User: The target is a lipoyl domain-containing protein from Actinomadura: MESALVPLVVPQLGTAMDEVAVSRWLVQVGDAVRRGDPVVEIEAAKATSELEAPVDGVVTAIHVAEDAEIEVGQLLAEFEDRS
The starting antibody Fv, with heavy (HC) and light (LC) chains each numbered sequentially, is: VH: QVQLPESGPRLVKPSETLSLTCSVSGESISSAHYAWTWIRQHPGKGLEWIGNIFFDEVTFYSPSLKTRLTISIDTSKNQFYLRLNSATAADTAVYYCARLRFIRRSSSGIGTKMDVWGQGTTVTVSS VL: DIVMTQSPLSLPVTPGEPASISCRSSQSSSSLSLNDSVDWYLQKPGQSPQLLIYLDSKRASGVPDRFSGSGSGTYFTLKISRVEAEDVGVYYCMQSLNVQGTFGQGTKVEIK

Reply: All structures and binding effects here are computed, not measured.

User: LC Val99, in CDR-L3, grazes the target's Val9 and Gly73. What does V99A do to the strength of the complex?

Reply: It is predicted to weaken it. Ala99 only brushes Gly73, probably because a lone methyl cannot reach the hydrophobic Val9.

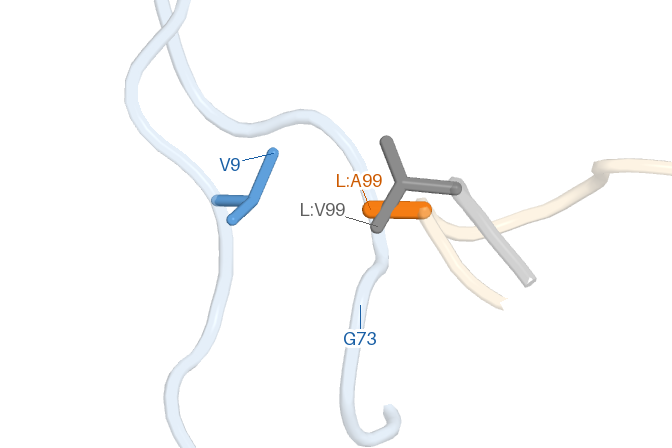
LC V99A beside target Val9 and Gly73, with the old side chain gray, the new one orange and target residues blue. Here and below, any dashes link polar atoms that lie close in one sampled model; the description keeps to bonds found in a majority of the models.

User: HC Arg104, in CDR-H3, lies against target Leu5 and forms a salt bridge with Glu78. Following HC R104G with LC V99F, how does binding compare with the baseline?

Reply: Predicted binding is far worse, with no reliable pose. Glycine cannot pair with Glu78, and phenylalanine may crowd its site, but their effects cannot be separated.

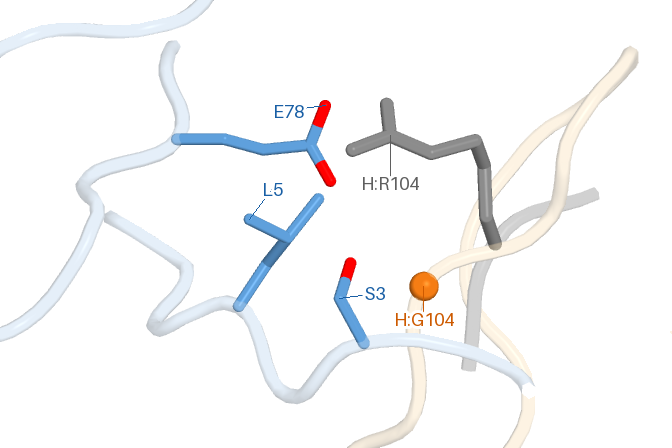
HC R104G near target Ser3, Leu5 and Glu78.

User: Up, down or flat: how does LC V99K, at that spot by target Val9 and Gly73, affect binding?

Reply: Sharply down in the prediction, and the pose is uncertain. This nonpolar patch seems to suit valine better than a smaller or a long, charged side chain.

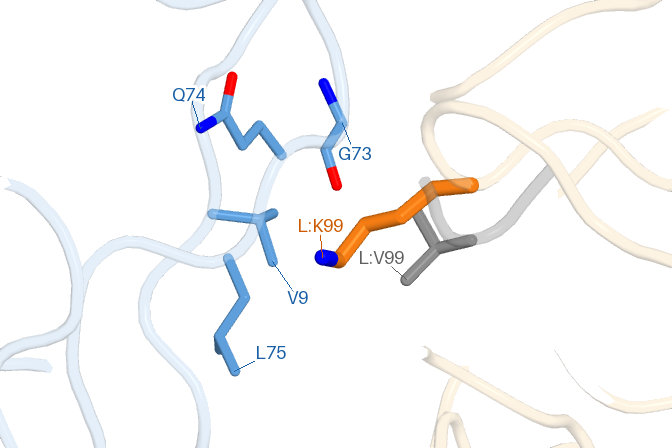
LC V99K overlaid on the baseline pose, near target Val9, Gly73 and Leu75.

User: In CDR-H3, HC Phe102 rests on target Pro7, and HC Ile103 skims Glu2. Would F102M with I103R tighten or loosen the grip?

Reply: The pair is expected to loosen it greatly, leaving no trustworthy pose. Aromatic rings stack well on proline, so losing one may hurt, though the arginine could also be responsible.

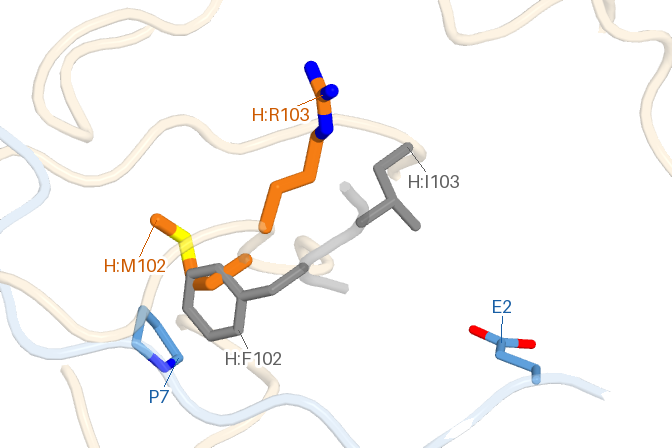
HC F102M and I103R overlaid on the baseline pose, near target Glu2 and Pro7.

User: HC Phe54, in CDR-H2, covers target Val9. What does F54V do to the complex?

Reply: It weakens the modelled complex. Val54 makes no lasting contact, likely being too short. HC Phe55 trades target Arg35 for Pro7, and HC Asp56 pairs with Arg35, without making up the loss.

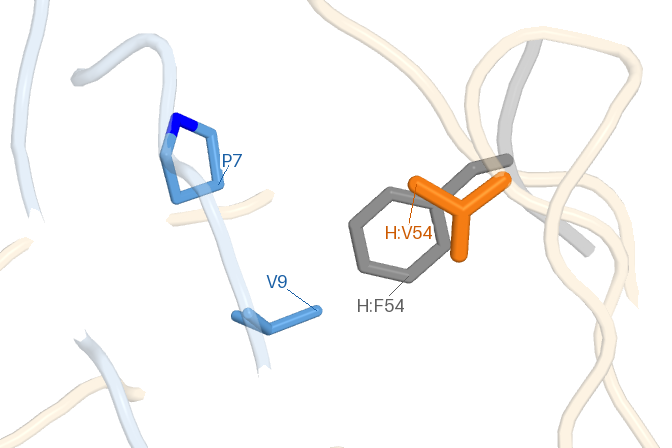
HC F54V near target Pro7 and Val9.

User: HC Phe60, also in CDR-H2, sits against target Val9, Val72 and Gly73. How does F60S compare with the baseline?

Reply: It is predicted to bind far worse, with no dependable pose. A small, polar serine presumably leaves that hydrophobic surface uncovered.

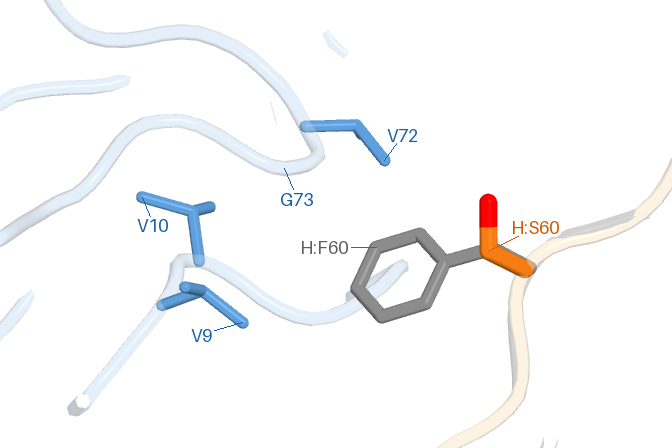
HC F60S overlaid on the baseline pose, near target Val9, Val72 and Gly73.

User: HC Arg101, in CDR-H3, has no stable contact with the target. Is R101K up, down or flat?

Reply: Up, by the prediction, so this design becomes the baseline. Lys101 forms a salt bridge with target Glu2. Both residues are positive, so any benefit likely comes from where lysine places its charge.

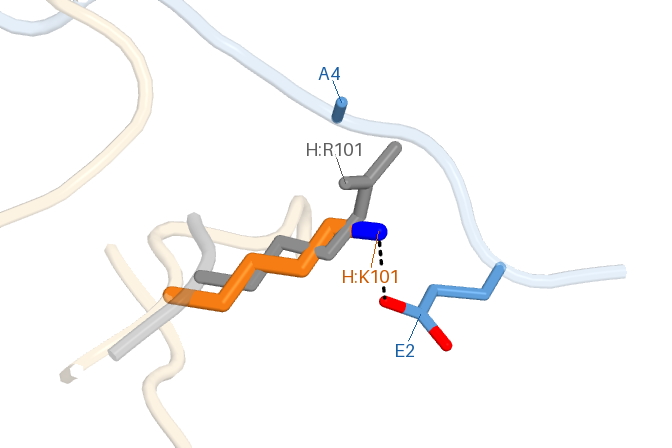
HC R101K near target Glu2 and Ala4.

User: HC Ile103 now leans on target Glu2. Would I103V tighten or loosen the grip?

Reply: It tightens the predicted grip and is carried forward. Val103 just grazes target Leu5, and HC Ile110 gains contact with Glu78. Yet HC Lys101 and Lys113 lose salt bridges to Glu2, and HC Phe102 loses Leu5, so the contacts don't readily explain the gain.

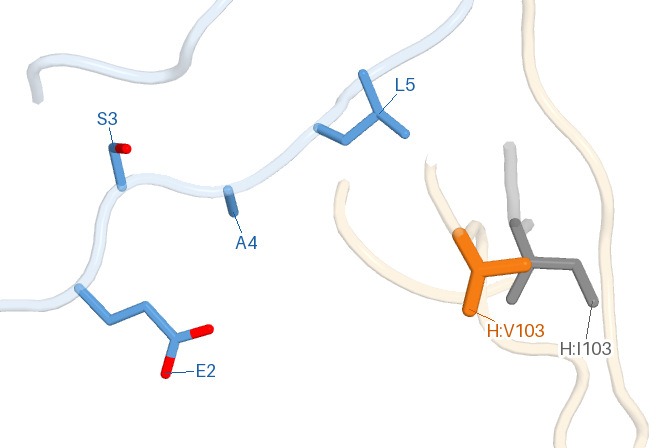
HC I103V beside target Glu2 through Leu5.

User: HC Ile110, in CDR-H3, nestles against target Leu5, Pro7, Leu75 and Glu78. What does I110D do to the complex?

Reply: It is predicted to weaken it severely, and no convincing pose emerges. Aspartate would put a negative charge among hydrophobic residues and beside Glu78, both probably costly.

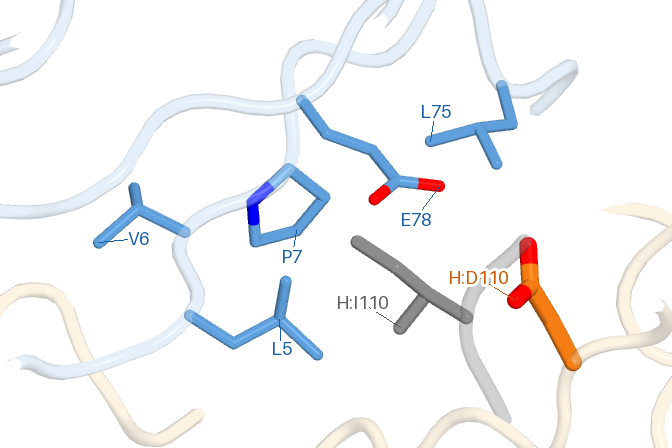
HC I110D overlaid on the baseline pose, near target Leu5, Pro7, Leu75 and Glu78.

User: HC His33, in CDR-H1, contacts target Ala4. LC Asn98, in CDR-L3, hydrogen-bonds to Glu71 and lies along Gly73 and Gln74. How does HC H33K with LC N98L compare?

Reply: Predicted binding is better, making this the new baseline. Lys33 keeps Ala4, while Leu98 gives up the hydrogen bond and lies across Glu71, Gly73 and Gln74. HC Phe102 gains target Leu5 and Leu75, and the HC Gly109 backbone hydrogen-bonds to His63. Closer packing may explain it, but neither mutation can be credited alone.

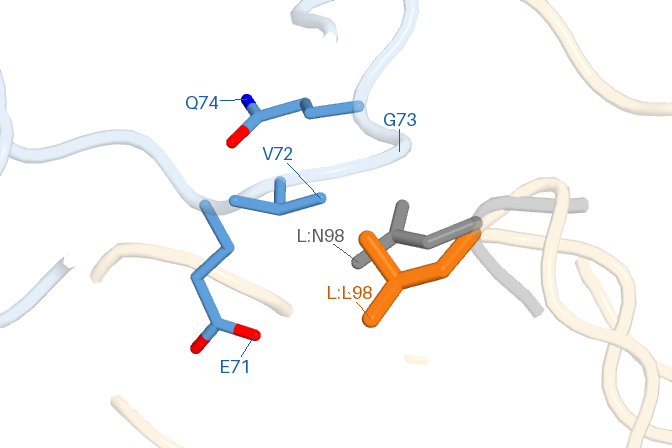
LC N98L beside target Glu71 through Gln74.

User: HC Val103 only brushes target Leu5. Is V103D up, down or flat?

Reply: Far down, as computed. Asp103 still brushes Leu5, but the pose shifts: HC Ala32 loses target Val6, and HC Phe60 loses Val10 and Pro11. Charge may be poorly tolerated here, which would also fit the design containing I103R.

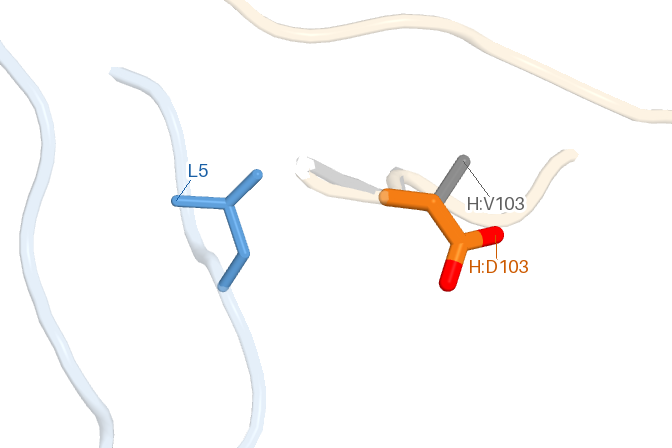
HC V103D near target Leu5, with the old binder overlaid on the new pose.

User: LC Leu98 spans target Glu71, Gly73 and Gln74. Would L98F tighten or loosen the grip?

Reply: Likely neither, according to the prediction, so leucine stays. Phe98 covers the same residues, while LC Leu32 loses Glu71. The extra bulk seems to fit without adding anything.

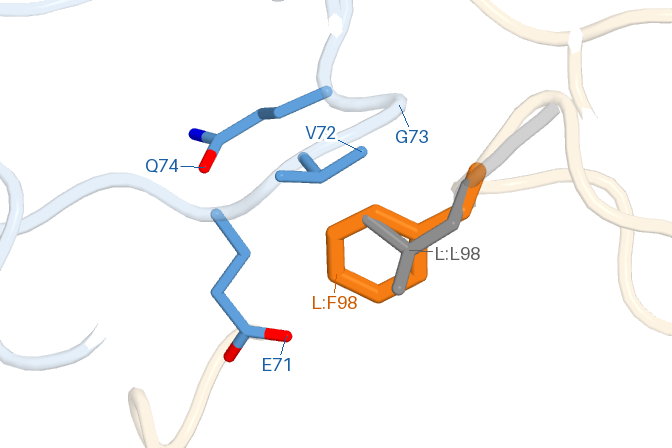
LC L98F beside target Glu71 through Gln74.

User: LC Leu32, in CDR-L1, touches target Glu71 and Gln74. What does L32R do to the complex?

Reply: Nothing notable to its predicted strength, so the baseline stands. Arg32 forms a salt bridge with Glu71 and a hydrogen bond with Gln74. Competition from water may leave these worth no more than leucine's packing.

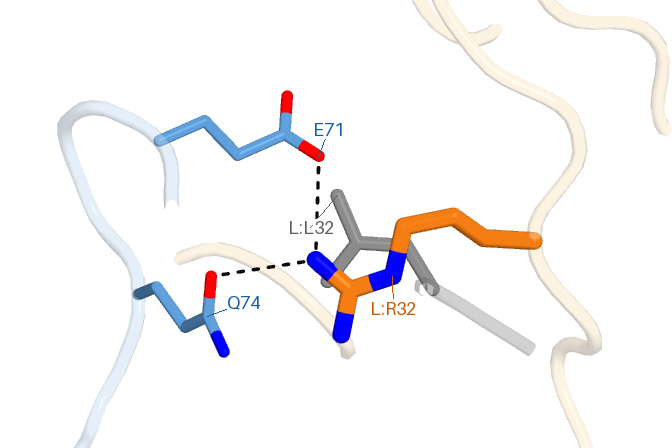
LC L32R near target Glu71 and Gln74.

User: HC Phe54 covers target Val9, and HC Phe60 now spans Val9, Val10, Pro11, Val72 and Gly73. How does F54Y with F60G compare?

Reply: It binds far worse in the model. Tyr54 keeps Val9, but Gly60 holds no steady contact. The pose shifts, bringing HC Val58 to target Pro11 and taking HC Phe102 off Leu5 and Leu75. Given F60S, the missing ring is the likelier cause, though tyrosine is untested alone.

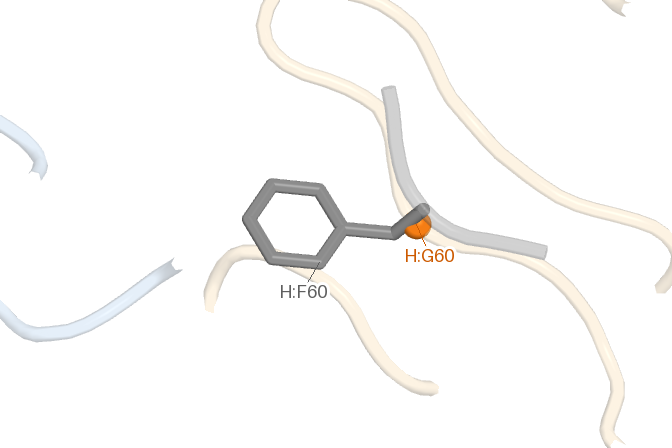
HC F60G, with the old binder overlaid on the new pose and no target residue close enough to draw.

User: HC Ile110 now touches target Leu5, Pro7, His63, Leu75 and Glu78. Is I110L up, down or flat?

Reply: Flat in predicted binding, so isoleucine stays. Leu110 loses Pro7 but keeps the rest, and HC Arg104 settles against Glu78. Set beside I110D, this suggests hydrophobic bulk matters more than exact branching.

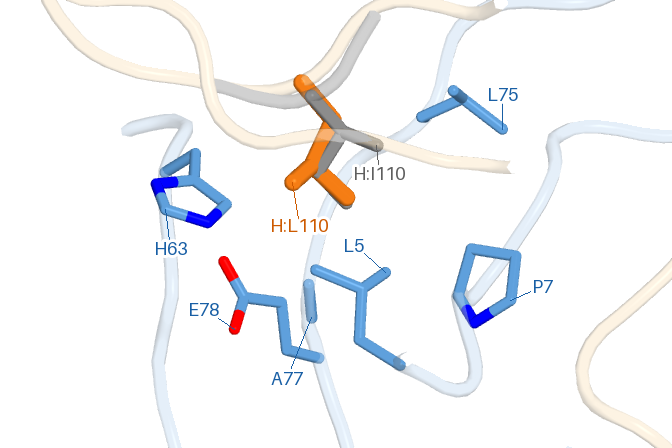
HC I110L among target Leu5, Pro7, His63, Leu75 and Glu78.

User: In CDR-L3, LC Leu97 grazes target Gly73, and LC Gln100 hydrogen-bonds to the Val72 backbone. Would L97N with Q100Y tighten or loosen the grip?

Reply: They are predicted to loosen it greatly. Neither new residue keeps a stable contact, and the pose shifts, with HC Phe60 losing target Val10 and HC Phe102 losing Leu5 and Leu75. The lost hydrogen bond may have anchored the loop, but either mutation could be responsible.

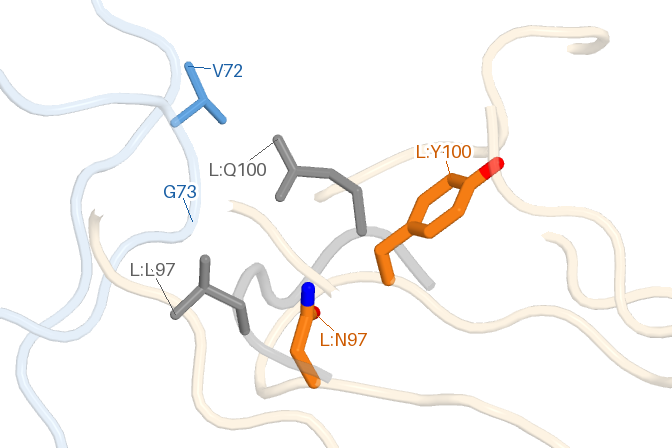
LC L97N and Q100Y near target Val72 and Gly73.

User: Which design is best overall?

Reply: The one carrying HC H33K, R101K and I103V with LC N98L. Its modelled interface is confident, and its predicted binding is far better than at the start: VH: QVQLPESGPRLVKPSETLSLTCSVSGESISSAKYAWTWIRQHPGKGLEWIGNIFFDEVTFYSPSLKTRLTISIDTSKNQFYLRLNSATAADTAVYYCARLKFVRRSSSGIGTKMDVWGQGTTVTVSS VL: DIVMTQSPLSLPVTPGEPASISCRSSQSSSSLSLNDSVDWYLQKPGQSPQLLIYLDSKRASGVPDRFSGSGSGTYFTLKISRVEAEDVGVYYCMQSLLVQGTFGQGTKVEIK

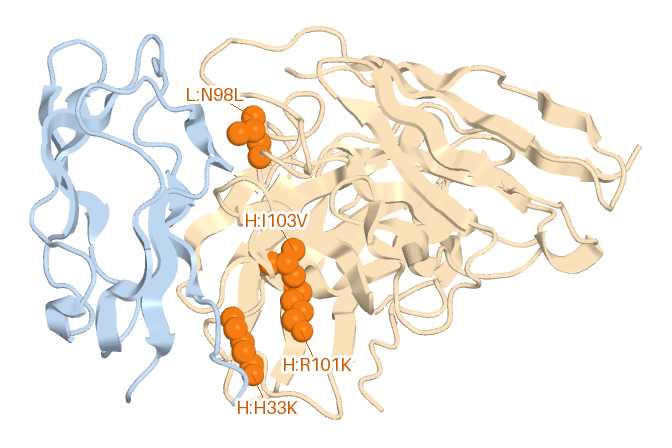
The final complex, with the target pale blue, the binder pale orange and the mutated side chains as orange spheres.

User: What does this target want from a binder?

Reply: The predictions favor covering its hydrophobic surfaces. Around target Val9, Val72 and Gly73, they favor aromatic rings at HC 54 and 60 and valine at LC 99. Around Leu5, Pro7 and Leu75, they favor isoleucine or leucine at HC 110, a small hydrophobic valine at HC 103, and probably phenylalanine at HC 102.

HC Arg104, paired with target Glu78, and LC Gln100, bonded to the Val72 backbone, look worth keeping, though neither is changed alone. Lysine is preferred to arginine at HC 101, even though its bridge to Glu2 does not last, and HC Lys33 is supported only alongside LC Leu98. The edge at Glu71 and Gln74 is more permissive, accepting leucine or phenylalanine at LC 98 and leucine or arginine at LC 32.

The predictions argue against shrinking HC 54, HC 60 or LC 99, and against aspartate at HC 103 or 110 or lysine at LC 99.